# An antibody Fv against Daejeonella DNA ligase

This site on DNA ligase from Daejeonella sp. mixes hydrophobic side chains with glutamates and lysines across helices and loops. A binder has to cover the nonpolar surface without stripping water from charges it cannot pair. Every structure and binding outcome here is a computed prediction, not a measurement.

Target: MEGKTFLFTGTLTLFTRDEAEEIVEKNGGRNISGVSKNLNYLVVGEKAGSKLKKAKEIGTITIINEEEFMKLVN

Starting Fv: VH: QVQLVQSGAEVVKPGASVKVSCKASGYAFEYFRLHWVRQAPGQGLEWIGSIFPLSGKANYAQKFQGRATLTVDTSISTAYMELSRLRSDDTAVYYCTRPGLTRGSPMRVWGKGTTVTVSS VL: DIVMTQTPLSLSVTPGQPASISCKSSQSLLENDADLFFSWYLQKPGQSPQSLIYKVSNRASGVPDRFSGSGSGTDFTLKISRVEAEDVGVYYCGQSTPLSATFGSGTKVEIK

The predicted pose of the binder on its target:
Amino acid sequence: MEGKTFLFTGTLTLFTRDEAEEIVEKNGGRNISGVSKNLNYLVVGEKAGSKLKKAKEIGTITIINEEEFMKLVN
Amino acid sequence: QVQLVQSGAEVVKPGASVKVSCKASGYAFEYFRLHWVRQAPGQGLEWIGSIFPLSGKANYAQKFQGRATLTVDTSISTAYMELSRLRSDDTAVYYCTRPGLTRGSPMRVWGKGTTVTVSS
Amino acid sequence: DIVMTQTPLSLSVTPGQPASISCKSSQSLLENDADLFFSWYLQKPGQSPQSLIYKVSNRASGVPDRFSGSGSGTDFTLKISRVEAEDVGVYYCGQSTPLSATFGSGTKVEIK
Repeated sequence: MEGKTFLFTGTLTLFTRDEAEEIVEKNGGRNISGVSKNLNYLVVGEKAGSKLKKAKEIGTITIINEEEFMKLVN
Repeated sequence: QVQLVQSGAEVVKPGASVKVSCKASGYAFEYFRLHWVRQAPGQGLEWIGSIFPLSGKANYAQKFQGRATLTVDTSISTAYMELSRLRSDDTAVYYCTRPGLTRGSPMRVWGKGTTVTVSS
Repeated sequence: DIVMTQTPLSLSVTPGQPASISCKSSQSLLENDADLFFSWYLQKPGQSPQSLIYKVSNRASGVPDRFSGSGSGTDFTLKISRVEAEDVGVYYCGQSTPLSATFGSGTKVEIK
């Protein structure tokens, strides 16, 4: 995760939002507040909406689910 | 393989405390919330509390607030549940459990349980 | 404080016949996407509980398709289309948020 930017959207089922963000920080990543070209990973929980659509439109963002996110730390 | 290995059976007297351990292996211990659930003989499942090892923060069922204490030692991938001021109705099998990697698959990995008998 | 109430408390089923178990929550699980955390568990005799169904209707890995879950709001149902001998045990509904959990009272299923 070192030097990568993350944003969580939708309903997380494995962790609270704070816990997910703490995992990012512990692993050298950075949490950011919006979908932009500065975002490396959008982590999508359940029932995600407009942020997912915006990330797809930008086209440079790697879109992953919670299971894929956990594989980055395992 | 993900495993949760619990400490052995305990027989304790009323008024005492017991501390049950749960050693995890096969996964990154600090990133998965661990839950404690008990089952009295012939009874249903009862949630005691949970702990997020990375932060060390615990949450408790109201019934156990003030009597149960959840802790972790991340250096040995081990969680602990301590229950104080024991009564005969605390006699139960105590389980540790964690969620699975599949989304929305809570409490997928279970320890085999630790029998705690409170006997005068 | 969500209370889960299961009916029936016990169920005796002829092999090959269907079974149905109801779980009612004291609060609607439509709020805050709480139904994402609704699950069913089976505890076979002498074993730790095992996950059957998560997110109301999704079967856990290795669970046969004769098990199905449904429901919304306060009312949830587990159905077994054809009960087999290996299905004997106690079934629990539960809600397991990331932080906490609660379980129903349990339904014992046995073969007659």

HC and LC mark the binder's heavy and light chains, each numbered sequentially. Each step applies script-chosen swaps to the current lead, initially the starting Fv.

## 1. HC L101M

HC L101, in CDR-H3, grazes target L14, E67 and N74. If L101M goes ahead, the current lead is predicted to be matched as a binder, so it stays. Methionine brushes L14, E67 and M70, apparently trading one loose fit for another.

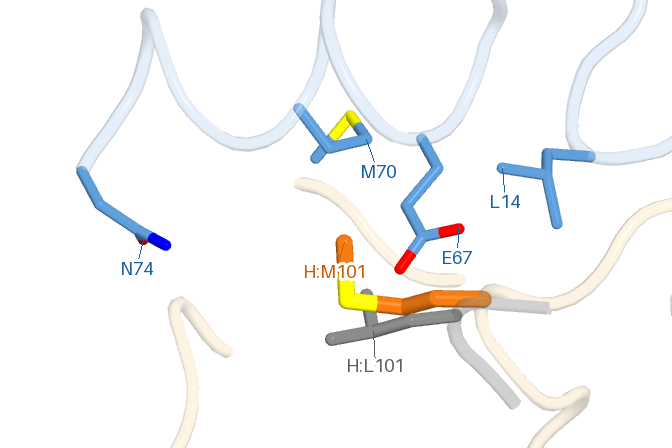
HC L101M near target L14, E67, M70 and N74, with the old side chain gray, the new one orange and target residues blue. The close-ups each come from a single predicted structure, whose polar contacts are dashed; some don't hold up in repeat predictions, and the text doesn't count them.

## 2. LC P98K

LC P98, in CDR-L3, rests against target F15. Following P98K, the binder is expected to bind about as tightly as the current lead, and proline stays. Lysine reaches target L12, F15 and T16 and hydrogen-bonds to the L12 backbone, but ordering its flexible chain may cancel the gain.

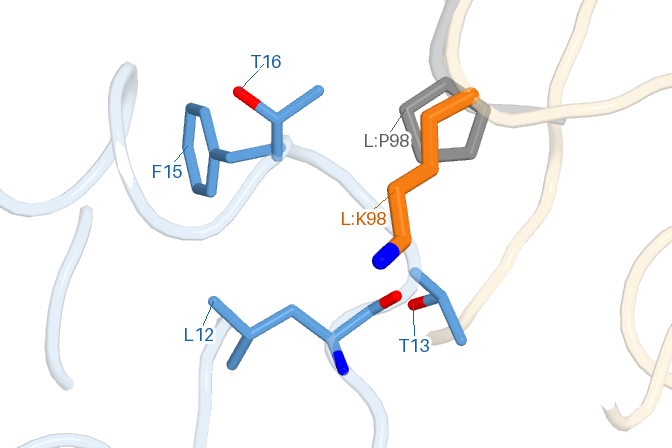
LC P98K beside target L12, T13, F15 and T16.

## 3. HC F52I

HC F52, in CDR-H2, lies against E19 and I23 on a target helix. Relative to the current lead, F52I seems to disfavor complex formation in the model and is dropped. Isoleucine cannot be placed reliably, so contacts offer no explanation.

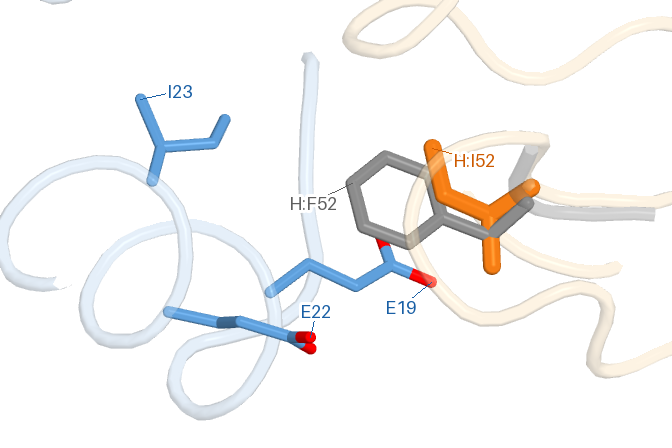
HC F52I beside target E19, E22 and I23.

## 4. HC R103P/S105L

In CDR-H3, HC R103 forms a salt bridge with target E46, while HC S105 has no lasting contact. Computationally, the binder carrying R103P/S105L binds favorably compared with the current lead and replaces it.

Proline gives up the bridge and sits against target E66; leucine finds no consistent partner. Proline may stiffen the loop in a useful shape, but neither swap can be credited alone.

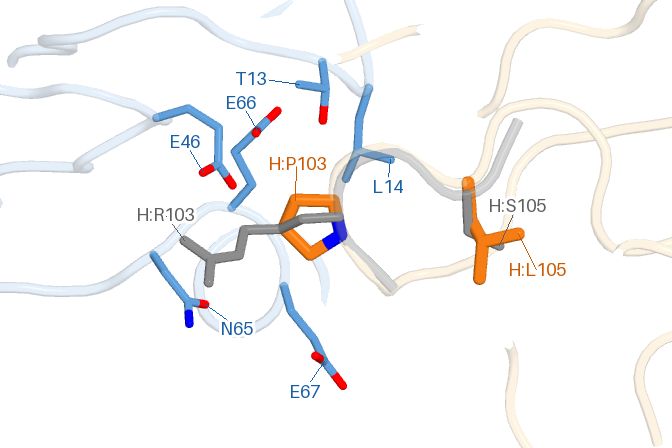
HC R103P/S105L with target T13, L14, E46, E66 and E67.

## 5. HC F52L/LC F37I

HC F52 meets target E19 and I23, and LC F37, in CDR-L1, covers target T11 and T13. In our computational screen, the pair is predicted to weaken binding greatly and is discarded.

Leucine contacts target F15 and E19 but loses I23, while isoleucine only skims T13. Hydrogen bonds from HC A28 to target N74 and LC D33 to T11 also disappear. Removing both rings may loosen the interface broadly.

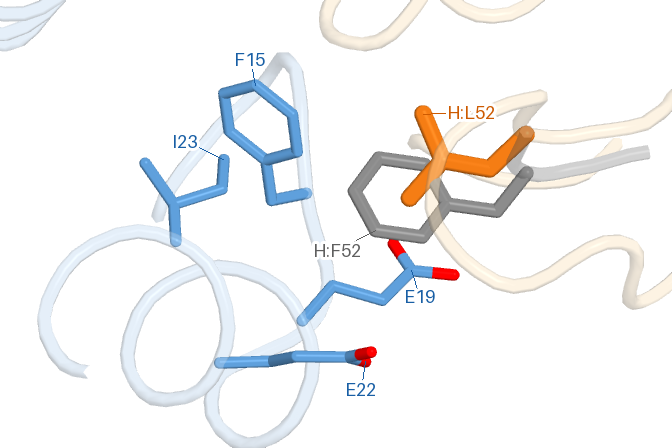
HC F52L with target F15, E19, E22 and I23.

## 6. LC D33S/D35M

Both CDR-L1 aspartates form salt bridges with target K47, and LC D33 also hydrogen-bonds to target T11. If D33S/D35M goes ahead, the current lead is expected to be equalled as a binder, so the aspartates remain.

Serine hardly reaches T11 or K47, and methionine makes no stable contact. The lost bridges may be worth little because water competes for these charges.

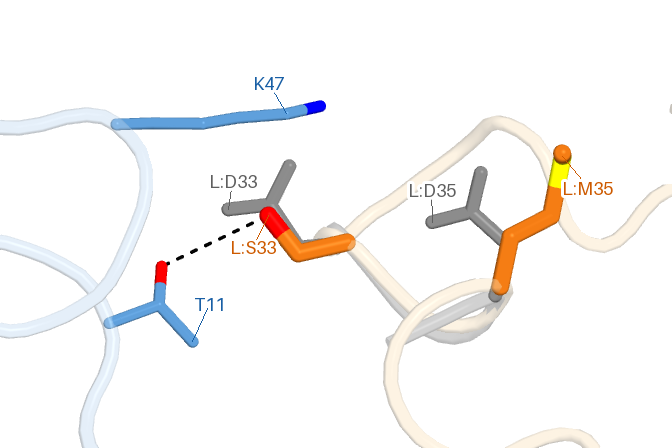
LC D33S/D35M near target T11 and K47.

## 7. LC F37I

This step isolates the swap at LC F37, whose ring covers target T11 and T13. Relative to the current lead, F37I seems to leave modelled complex formation unaffected and is not kept. Isoleucine holds T13 while LC A34 picks up T11, possibly compensating, although the aspartates in that loop lose some contacts.

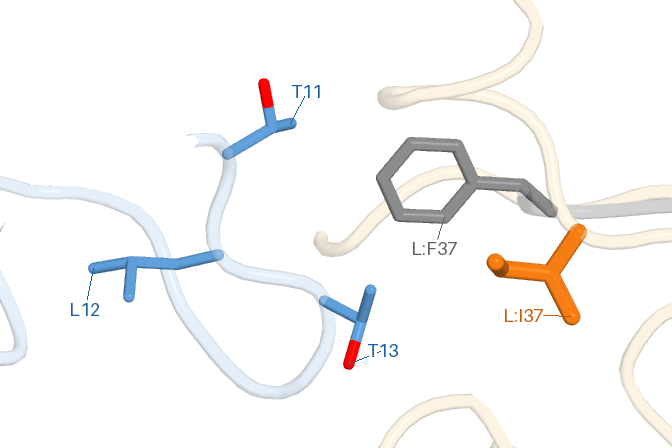
LC F37I beside target T11, L12 and T13.

## 8. HC G104S

HC G104, in CDR-H3, hydrogen-bonds through its backbone to target T13. Computationally, the G104S binder binds comparably to the current lead, which stands. Serine instead touches target L14 and bonds to target E67 through backbone and side chain, while HC L101 loses E67. The exchange looks roughly even.

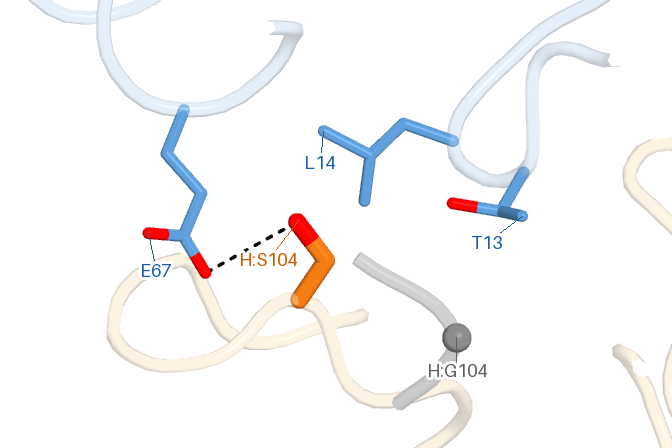
HC G104S near target T13, L14 and E67, with the old binder laid onto the new pose.

## 9. HC F52L

HC F52, against target E19 and I23, now becomes leucine alone. In our screen, F52L is predicted to weaken binding and is rejected.

Leucine keeps E19 but loses I23, and HC Y31 loses target K26. Since isoleucine also falls short, the broad ring probably spans this helix better than a branched chain. The larger penalty in step 5 suggests that LC F37I becomes costly once this ring is gone.

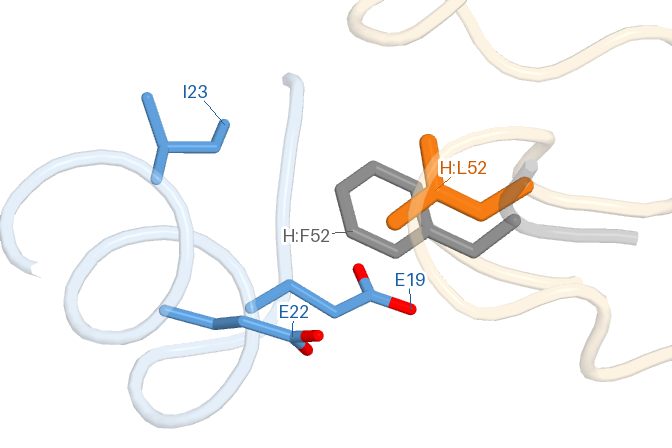
HC F52L beside target E19, E22 and I23.

## 10. HC G104N/LC D33T

HC G104 bonds to target T13, while LC D33 bonds to target T11 and pairs with K47. Following both swaps, the binder is predicted to bind about as tightly as the current lead, and neither is kept.

Asparagine hydrogen-bonds to T13 and touches target L14. Threonine preserves the T11 bond and K47 contact without a charge, again suggesting that this salt bridge is dispensable.

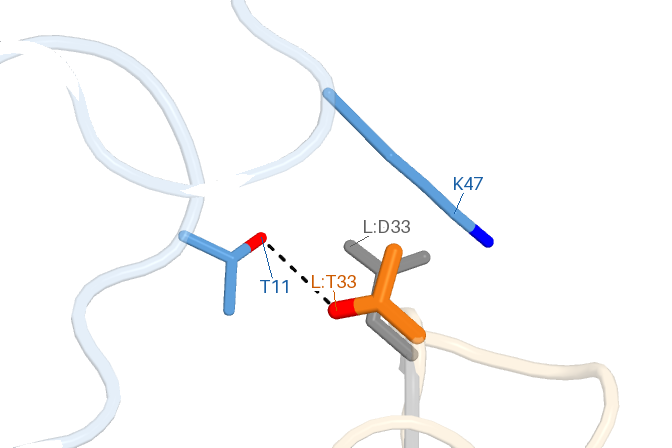
LC D33T near target T11 and K47.

## 11. HC L54D/L101N

HC L54, in CDR-H2, lies across target E22, I23 and K26, and HC L101 touches target E67. If L54D/L101N goes ahead, the current lead is predicted to be by far the better binder, so both leucines stay.

Aspartate forms a salt bridge with K26 but leaves E22 and I23, and HC F52 also loses I23. Asparagine still touches E67. Lost nonpolar cover and an acid near E22 are plausible causes, though neither swap is isolated.

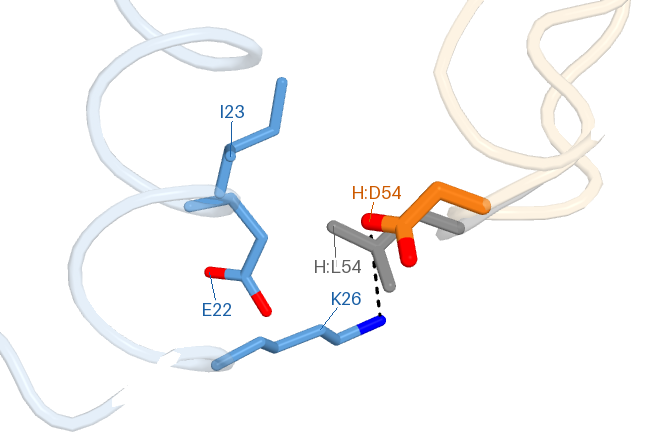
HC L54D with target E22, I23 and K26.

## 12. HC Y31W

HC Y31, in CDR-H1, contacts target I23, K26 and V73 and hydrogen-bonds to N27. Following Y31W, the binder is expected to bind less tightly, and the swap is dropped.

Tryptophan spreads over target I23, K26, N27, M70 and V73, and its hydrogen bond goes to the V73 backbone. The wider contact does not explain the loss; perhaps the bulk hinders neighboring residues from settling.

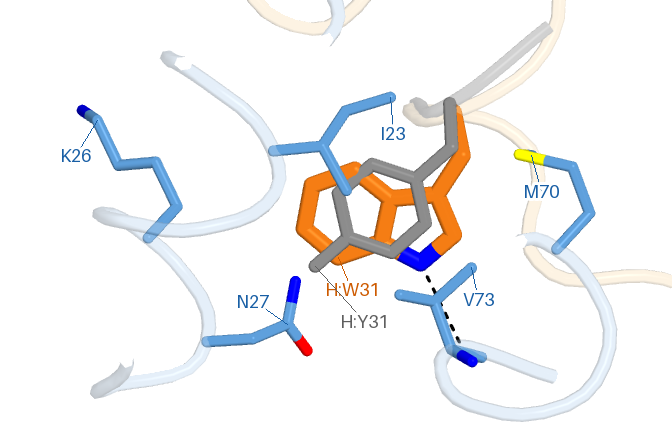
HC Y31W among target I23, K26, N27, M70 and V73.

## 13. HC P103L/G104E

HC P103 rests on target E66, and HC G104 bonds to target T13. Relative to the current lead, P103L/G104E seems to disfavor modelled complex formation and is set aside.

Leucine reaches target L14, E66 and E67, but glutamate loses the T13 bond and sits close to E67. Charge repulsion, loss of proline's rigidity or both could be responsible.

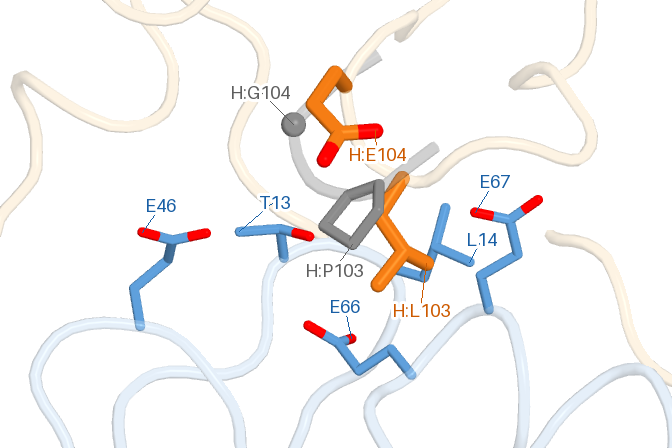
HC P103L/G104E with target T13, L14, E66 and E67.

## 14. HC L54F

HC L54 spans target E22, I23 and K26. Computationally, the L54F binder binds comparably to the current lead, so leucine stays. Phenylalanine covers the same residues, suggesting that either nonpolar shape suits I23 and the hydrocarbon stems of its charged neighbors.

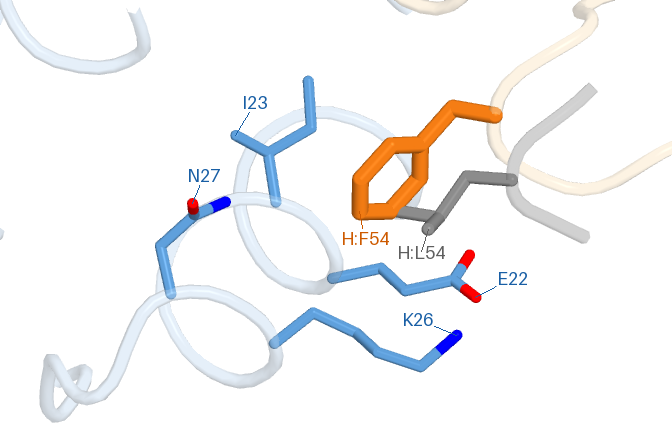
HC L54F beside target E22, I23, K26 and N27.

## 15. HC Y31N

HC Y31 leans on target I23, K26 and V73 and bonds to N27. In our screen, Y31N is predicted to strengthen binding and gives the new lead.

Asparagine keeps I23 and V73 and hydrogen-bonds to the V73 backbone. Some contacts lapse elsewhere, but HC Y27, E30 and F32 gain target N74, K26 and V73, respectively. Tryptophan also bonds to that backbone, so the likelier advantage is a small side chain that lets CDR-H1 settle.

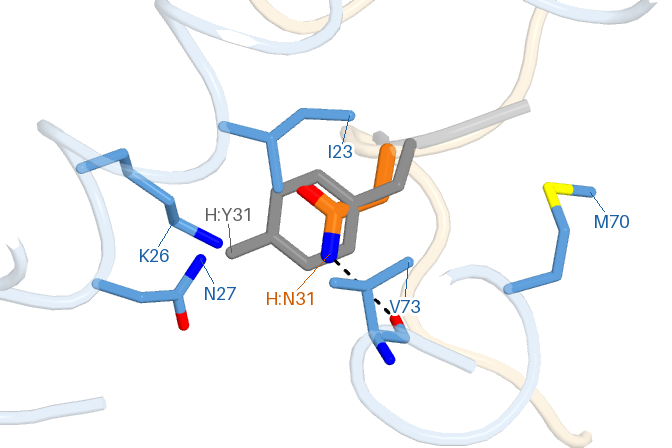
HC Y31N among target I23, K26, N27, M70 and V73.

## 16. HC T102V

HC T102, in CDR-H3, only brushes target L14 and E67. If T102V goes ahead, the current lead is predicted to be outperformed, so the swap is carried forward.

Valine makes only glancing contact with target L14, E67 and M70. However, HC F32 and F52 gain target F15 and HC P103 gains target T13, while HC E30 loses its salt bridge to target K26. Replacing hydroxyl with methyl may act indirectly, by adjusting how the loops sit.

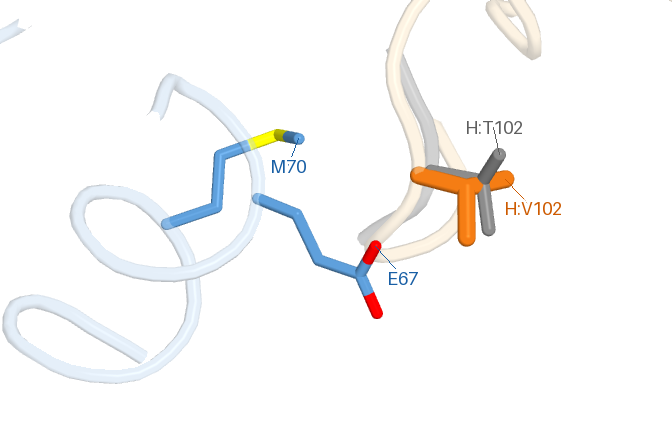
HC T102V near target E67 and M70.

## 17. LC D33F/L99F

LC D33 pairs with target K47, and LC L99, in CDR-L3, touches target T16. Following D33F/L99F, the binder is expected to bind about as tightly as the current lead, which is retained. LC F33 lies against target T11 and K47, while LC F99 scarcely reaches T16. New packing may offset the small losses.

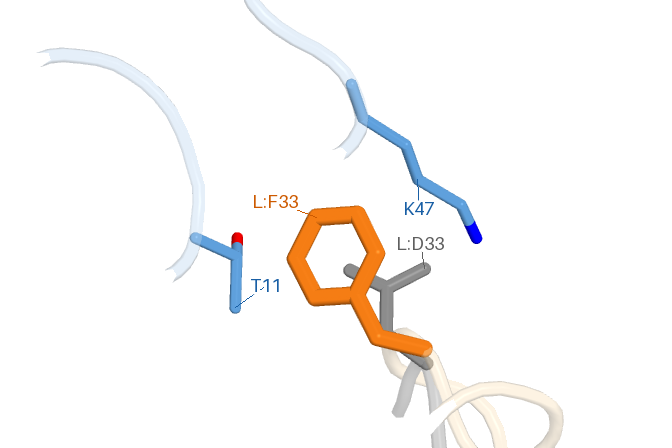
LC D33F beside target T11 and K47.

## 18. HC A28G/N31Y

In CDR-H1, HC A28 grazes target V73 and N74, while HC N31 contacts target I23 and bonds to the V73 backbone. Relative to the current lead, A28G/N31Y seems to strongly disfavor complex formation in the model and is discarded.

Glycine's backbone bonds to N74 and tyrosine regains target N27, but HC Y27 loses N74 and HC F32 loses target F15 and V73. This fits the return of bulk unsettling the loop, although glycine's flexibility may contribute.

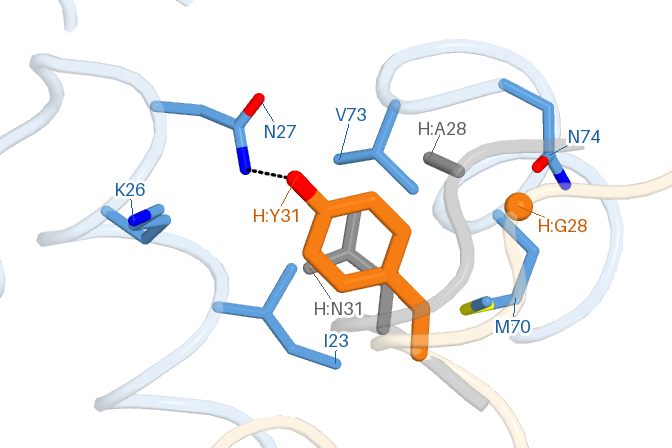
HC A28G/N31Y with target I23, N27, V73 and N74.

## The resulting design

The best design is the lead from step 16, carrying HC Y31N/T102V/R103P/S105L and an unchanged LC. It is predicted to bind far better than the start, with a confidently modelled interface.

Final Fv: VH: QVQLVQSGAEVVKPGASVKVSCKASGYAFENFRLHWVRQAPGQGLEWIGSIFPLSGKANYAQKFQGRATLTVDTSISTAYMELSRLRSDDTAVYYCTRPGLVPGLPMRVWGKGTTVTVSS VL: DIVMTQTPLSLSVTPGQPASISCKSSQSLLENDADLFFSWYLQKPGQSPQSLIYKVSNRASGVPDRFSGSGSGTDFTLKISRVEAEDVGVYYCGQSTPLSATFGSGTKVEIK

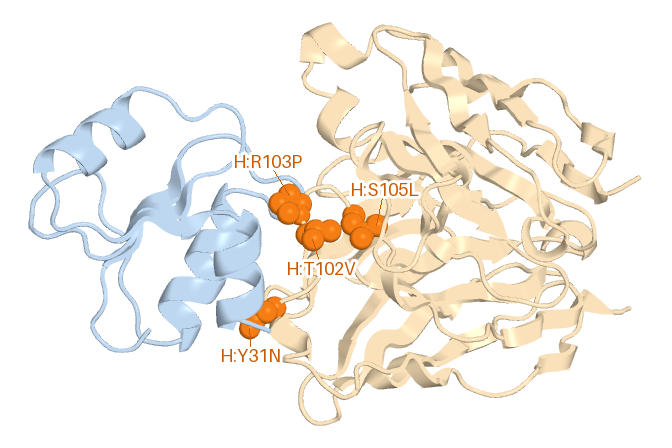
The final complex, with the target pale blue, the binder pale orange and side chains that differ from the start as orange spheres.

## What this target wants

The predictions favor HC coverage of target F15, I23, M70 and V73. HC F32 and F52 supply rings, and the smaller aliphatic replacements at 52 do worse. HC 54 accepts leucine or phenylalanine, while HC 31 prefers compact, hydrogen-bonding asparagine to tyrosine or tryptophan. HC R33 pairs with target E19, though it and F32 are untested.

In CDR-H3, the predictions favor valine at HC 102 and proline at 103 together with leucine at 105. HC 104 tolerates glycine, serine or asparagine. The LC contacts with the target loops are more permissive, and the salt bridges to target K47 appear optional.

Acids at HC 54 or 104, near target glutamates, seem best avoided, although both are tested only in paired swaps. Extra contacts from one side chain are also a poor guide: the predictions favor residues that appear to let the surrounding loops fit together on the target.